# Designing an antibody against pullulanase

The target is a Paenibacillaceae sequence annotated as pullulanase, possibly a single domain of it. Its site spans a strand, a nearby helical region and several loops.

Target: MFTITEFEVNKIKDPFGIVIGDRYEFRLDLDIEEDDELYTESGVYVRVIFRVDGEESSVVKYELHERGSGNYLDFDLEEEEEQFIESFCKENFSKWNQ

Starting antibody Fv: VH: EVQLVESGGGLIQPGGSLRLSCVVSGFPVGATSMSWIRQAPGKGLEWVSVIITDSNILYADSVKGRFTISRDSSQNTLYLQMNSLRAEDTAVYYCARGYVSLYAWGQGTLVTVSS VL: DIQMTQSPSPLSASVGDRVTITCQASQDVKNRLNWYQQKPGKAPKLLIHDASYLAAGVPSRFSGSGSGTDFTFTISSLQPEDIATYYCQQGRKSPITFGGGTKVEIK

Antibody residues are marked HC (heavy chain) or LC (light chain) and numbered sequentially along each chain. Unmarked residues are the target's. All structures and binding outcomes here are computed, not measured. Each mutant is built on and compared with the current lead, initially the starting Fv.

## 1. HC P28N

Q: HC P28, in CDR-H1, rests against W96. What does asparagine do there?

A: Predicted binding is much weaker, and no reliable complex emerges. Proline probably both stiffens the loop and offers tryptophan a nonpolar surface.

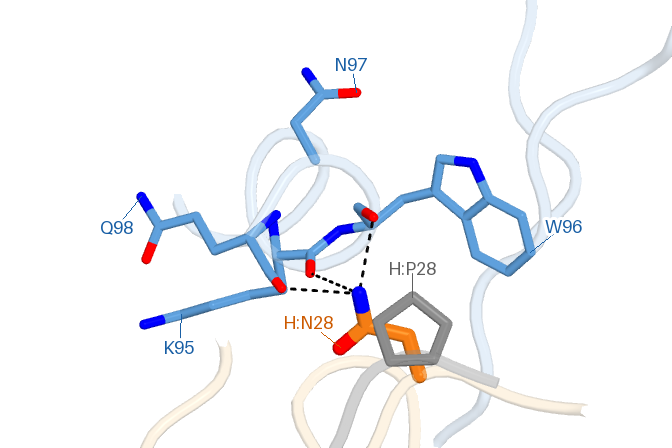
HC P28N near K95, W96, N97 and Q98, with the old side chain gray, the new one orange and target residues blue. Throughout, dashed lines are the polar contacts of just the one model drawn; the text counts only contacts that most of the models share.

## 2. HC A31R and LC K30R

Q: HC A31 hydrogen-bonds backbone to backbone with V9 and touches W96. LC K30, in CDR-L1, forms a salt bridge with E34 and touches E41. What if both become arginine?

A: The mutant underperforms badly in silico, with no dependable pose. Arginine may crowd the alanine's space, but neither mutation is isolated.

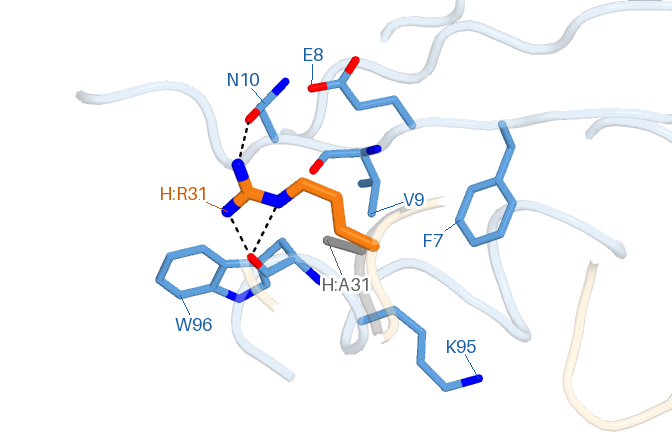
HC A31R beside V9 and W96.

## 3. HC Y99E

Q: HC Y99, in CDR-H3, hydrogen-bonds to E6 through its backbone. How does glutamate compare?

A: It is predicted to weaken binding greatly, leaving the pose uncertain. Repulsion from the acidic E6 is a plausible cause.

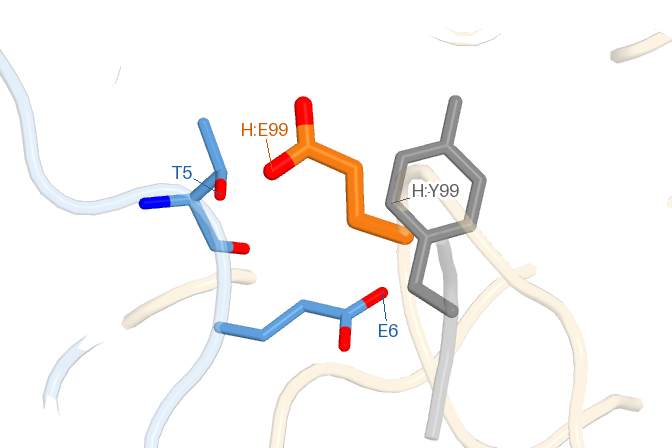
HC Y99E beside T5 and E6.

## 4. HC P28N and LC K30R

Q: What happens when the proline against W96 and the lysine paired with E34 change together?

A: This mutant is predicted to bind far more weakly and cannot be placed reliably. HC P28N does that alone, so we learn little about the arginine.

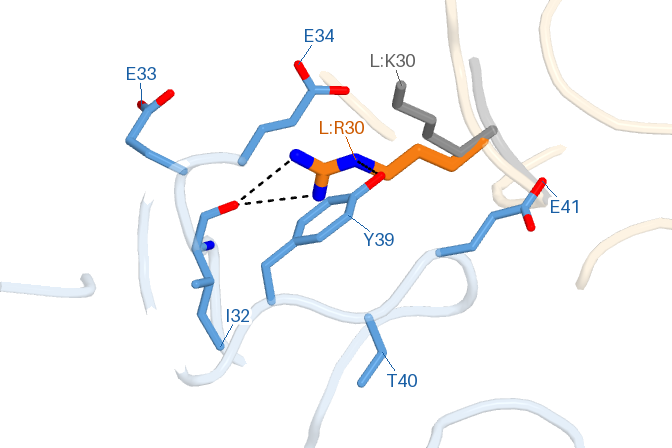
LC K30R near E34, Y39 and E41.

## 5. HC Y99R and LC R32E

Q: HC Y99 makes its backbone bond to E6, while LC R32 lies against S42 and hydrogen-bonds to its backbone. What follows from adding one charge and reversing another?

A: Predicted binding is far weaker, without a trustworthy pose. Glutamate cannot donate arginine's hydrogen bond, which may matter, though either mutation could be responsible.

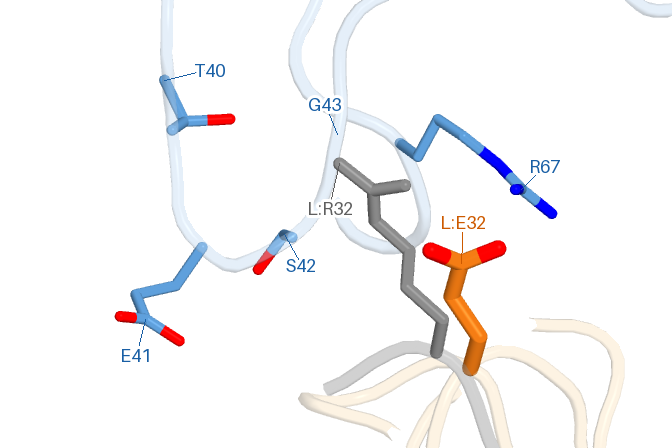
LC R32E near E41, S42 and R67.

## 6. HC Y99N and HC Y103K

Q: Along with HC Y99 at E6, CDR-H3 has HC Y103 grazing E6 and R27. How do asparagine and lysine fare?

A: The pair outperforms in silico and becomes the current lead. HC N99 keeps the backbone bond, nestles against E6 and hydrogen-bonds to the T5 backbone. HC K103 forms a salt bridge with E6.

These polar contacts seem to outweigh HC V100 losing its packing against E6 and HC S101 its bond to R67. Neither mutation can take sole credit.

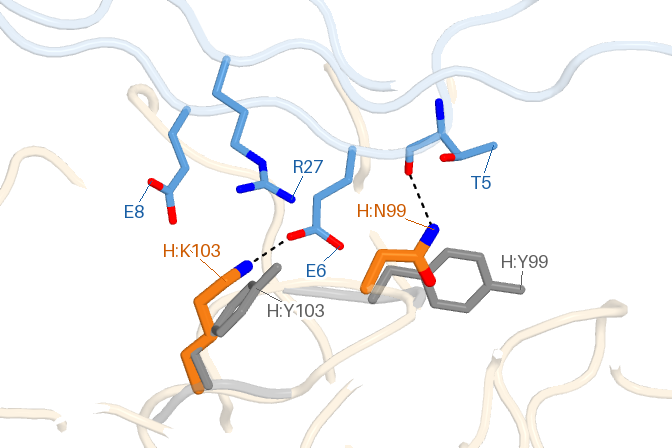
HC Y99N and HC Y103K near T5, E6, E8 and R27.

## 7. HC S101Y and LC D50M

Q: HC S101 now only brushes E6 and R67. LC D50, in CDR-L2, forms a salt bridge with R67 and touches G68. What do tyrosine and methionine bring?

A: Together they are predicted to weaken binding. HC Y101 hardly reaches E6, and LC M50 touches S42 and R67 but cannot pair charges. Losing that salt bridge may contribute, as may lost CDR-H1 contacts with E6, F7 and W96.

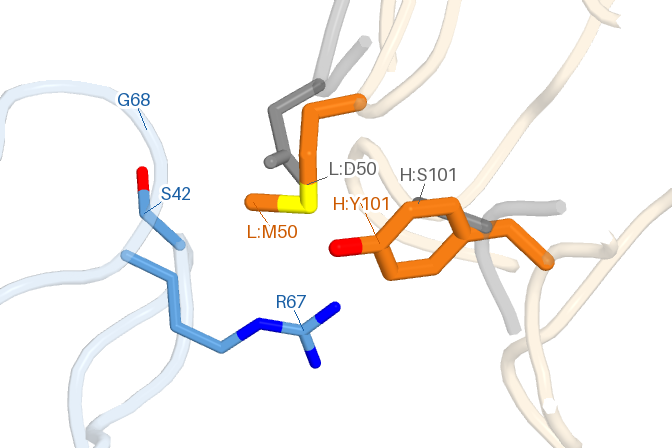
LC D50M and HC S101Y near S42, R67 and G68.

## 8. HC A31L

Q: HC A31 bonds to the V9 backbone and touches W96. What about leucine?

A: The mutant is predicted to bind more weakly. Leucine keeps the bond and contacts V9, W96 and N97, but the salt bridge between HC K103 and E6 disappears. Added bulk may shift the antibody's seating.

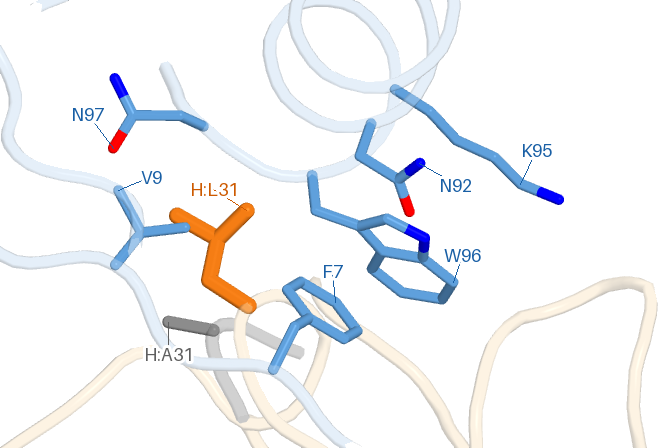
HC A31L near V9, W96 and N97.

## 9. HC A31L and HC T53L

Q: HC A31 sits by V9 and W96, and HC T53, in CDR-H2, sits against F7 and F88. What if both become leucine?

A: Predicted binding is much weaker, and no convincing pose is found. The drop exceeds that for HC A31L alone, suggesting that leucine also fits poorly against the phenylalanines, at least in this combination.

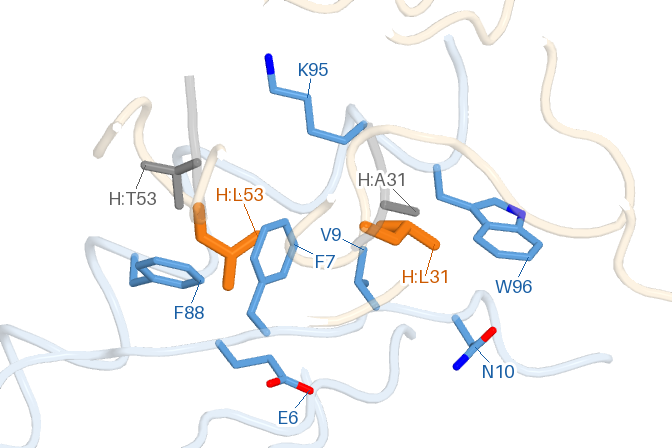
HC A31L and HC T53L near F7, V9, F88 and W96, with the mutant laid onto the earlier design's pose.

## 10. HC A31F and LC K30R

Q: HC A31 contacts V9 and W96, and LC K30 now pairs with both E34 and E41. How do phenylalanine and arginine compare?

A: They underperform in silico. HC F31 keeps the backbone bond and reaches V9, Y24, F93 and W96. LC R30 keeps E34 and hydrogen-bonds to Y39, but gives up E41.

HC P28 also leaves W96, and HC K103 loses its E6 salt bridge. Bulk at HC 31 may again be costly, though this pair cannot prove it.

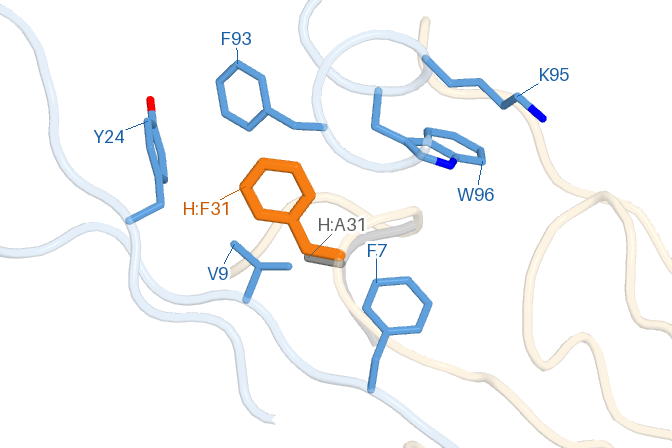
HC A31F among V9, Y24, F93 and W96.

## 11. HC V100T

Q: The backbone of HC V100 hydrogen-bonds to E6. What does similarly shaped but polar threonine do?

A: Predicted binding is stronger, making this the current lead. HC T100 loses the bond and only skims E6 and R67, while LC R32 settles against R67. These contacts do not readily explain the gain.

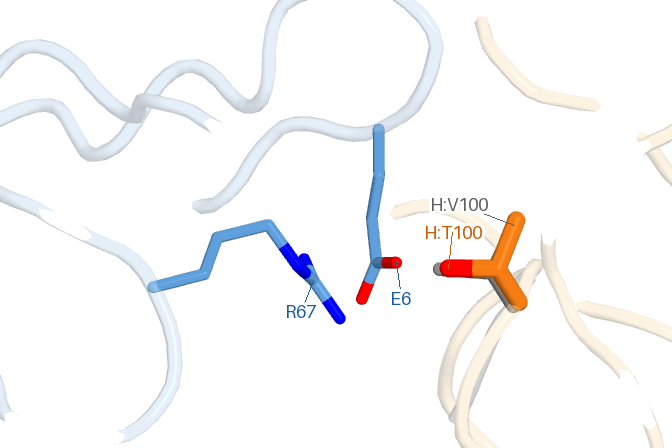
HC V100T near E6 and R67.

## 12. HC N56I and HC R97Q

Q: HC N56, in CDR-H2, grazes I4, and HC R97, in CDR-H3, forms a salt bridge with E8. What happens with isoleucine and glutamine?

A: The mutant underperforms by a wide margin in silico. HC I56 finds no stable contact, and HC Q97 scarcely meets E8. HC K103 switches from E6 to E8, and HC S33 loses contacts with E6 and F7. Removing the positive charge is a likely, but not isolated, cause.

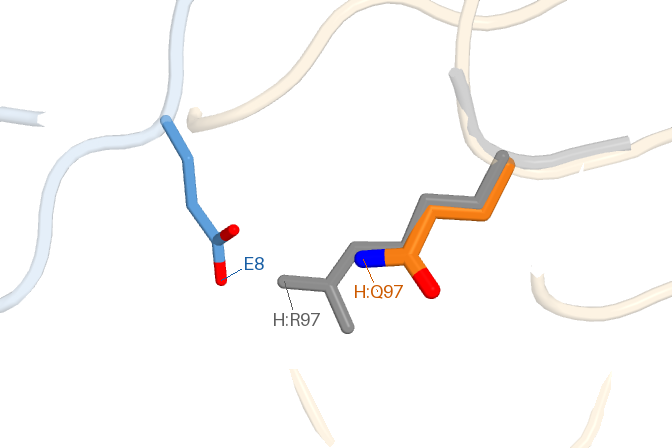
HC R97Q beside E8.

## 13. HC N56Y

Q: HC N56 has only that faint contact with I4. How does tyrosine fare?

A: It is predicted to weaken binding. The ring gets no better hold on I4, while HC T32 loses its bond to the F7 backbone and HC S33 its packing against E6. The cost may be indirect.

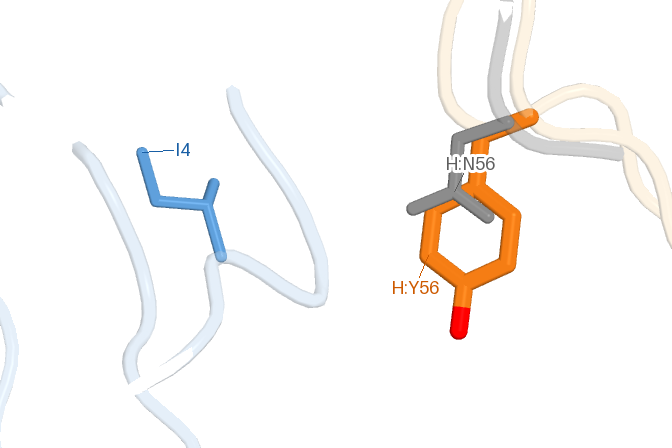
HC N56Y near I4.

## 14. HC S33T and LC N31K

Q: HC S33 touches E6 and hydrogen-bonds to the F7 backbone through both backbone and side chain. LC N31 touches and hydrogen-bonds to S42. What do threonine and lysine change?

A: This mutant is predicted to bind far more tightly and becomes the current lead. HC T33 preserves serine's contacts. LC K31 trades S42 for E41, lying against it and bonding backbone to backbone.

HC F27 gains N10 and W96, and LC K30 gains Y39, although HC T32 loses its F7 bond. Better seating of both chains may explain the result, but the mutations' shares are unknown.

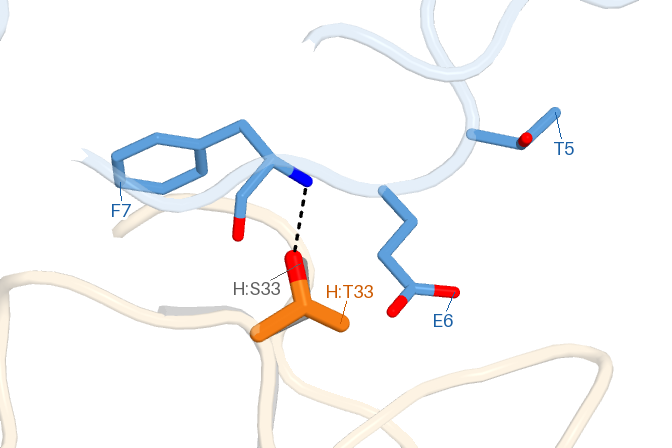
HC S33T beside T5, E6 and F7.

## 15. HC T33K and HC S101D

Q: HC T33 holds E6 and F7, and HC S101 again hydrogen-bonds to R67. What about lysine and aspartate?

A: Predicted binding is much weaker, and the pose is unresolved. Lysine removes the hydroxyl that bonds to F7, and aspartate brings negative charge near E6. Either could be to blame.

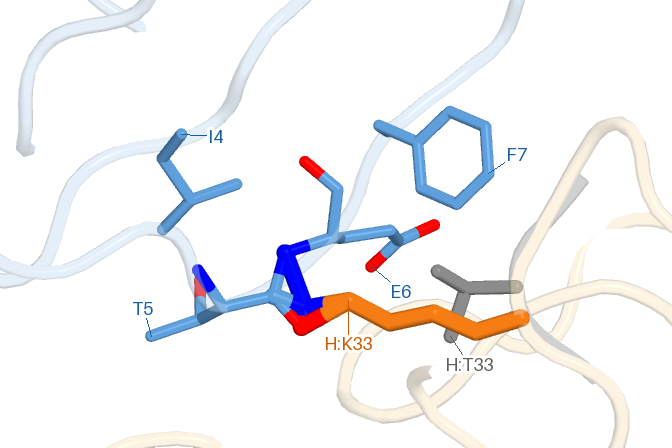
HC T33K near I4, T5, E6 and F7.

## What the predictions favor

The best design is mutant 14, carrying HC S33T, HC Y99N, HC V100T, HC Y103K and LC N31K. Its modelled interface is confident, and its predicted binding is far stronger than the starting Fv's.

Final design: VH: EVQLVESGGGLIQPGGSLRLSCVVSGFPVGATTMSWIRQAPGKGLEWVSVIITDSNILYADSVKGRFTISRDSSQNTLYLQMNSLRAEDTAVYYCARGNTSLKAWGQGTLVTVSS VL: DIQMTQSPSPLSASVGDRVTITCQASQDVKKRLNWYQQKPGKAPKLLIHDASYLAAGVPSRFSGSGSGTDFTFTISSLQPEDIATYYCQQGRKSPITFGGGTKVEIK

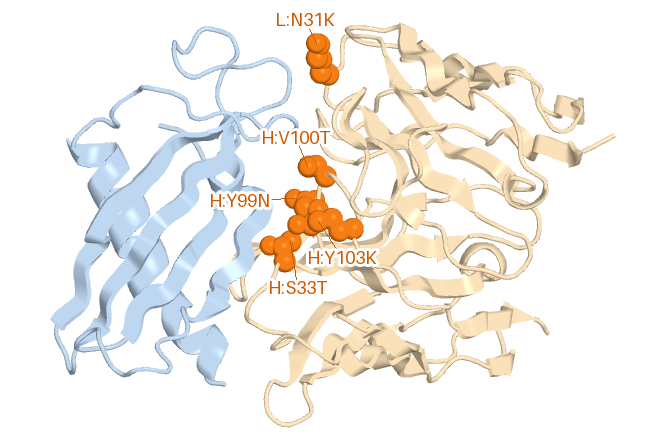
The final complex, with the target pale blue, the antibody pale orange and side chains that differ from the start as orange spheres.

Along the strand from T5 to V9, the predictions favor compact residues that hydrogen-bond to the target's backbone: HC A31, HC T33 and HC N99. Polar threonine is preferred to valine at HC 100. Nonpolar HC F27 and HC P28 cover W96, while the modest HC T53 meets F7 and F88.

The favored design also matches charges. HC R97 and HC K103 face E6 and E8, and LC K30 and LC R92 face E34, with LC K31 beside E41. Acidic HC D54 and LC D50 pair with K95 and R67.

The predictions argue against bulk at HC 31, tyrosine at HC 56, glutamate at HC 99 and asparagine at HC 28. Less directly, they discourage removing the salt bridges to E8 and R67.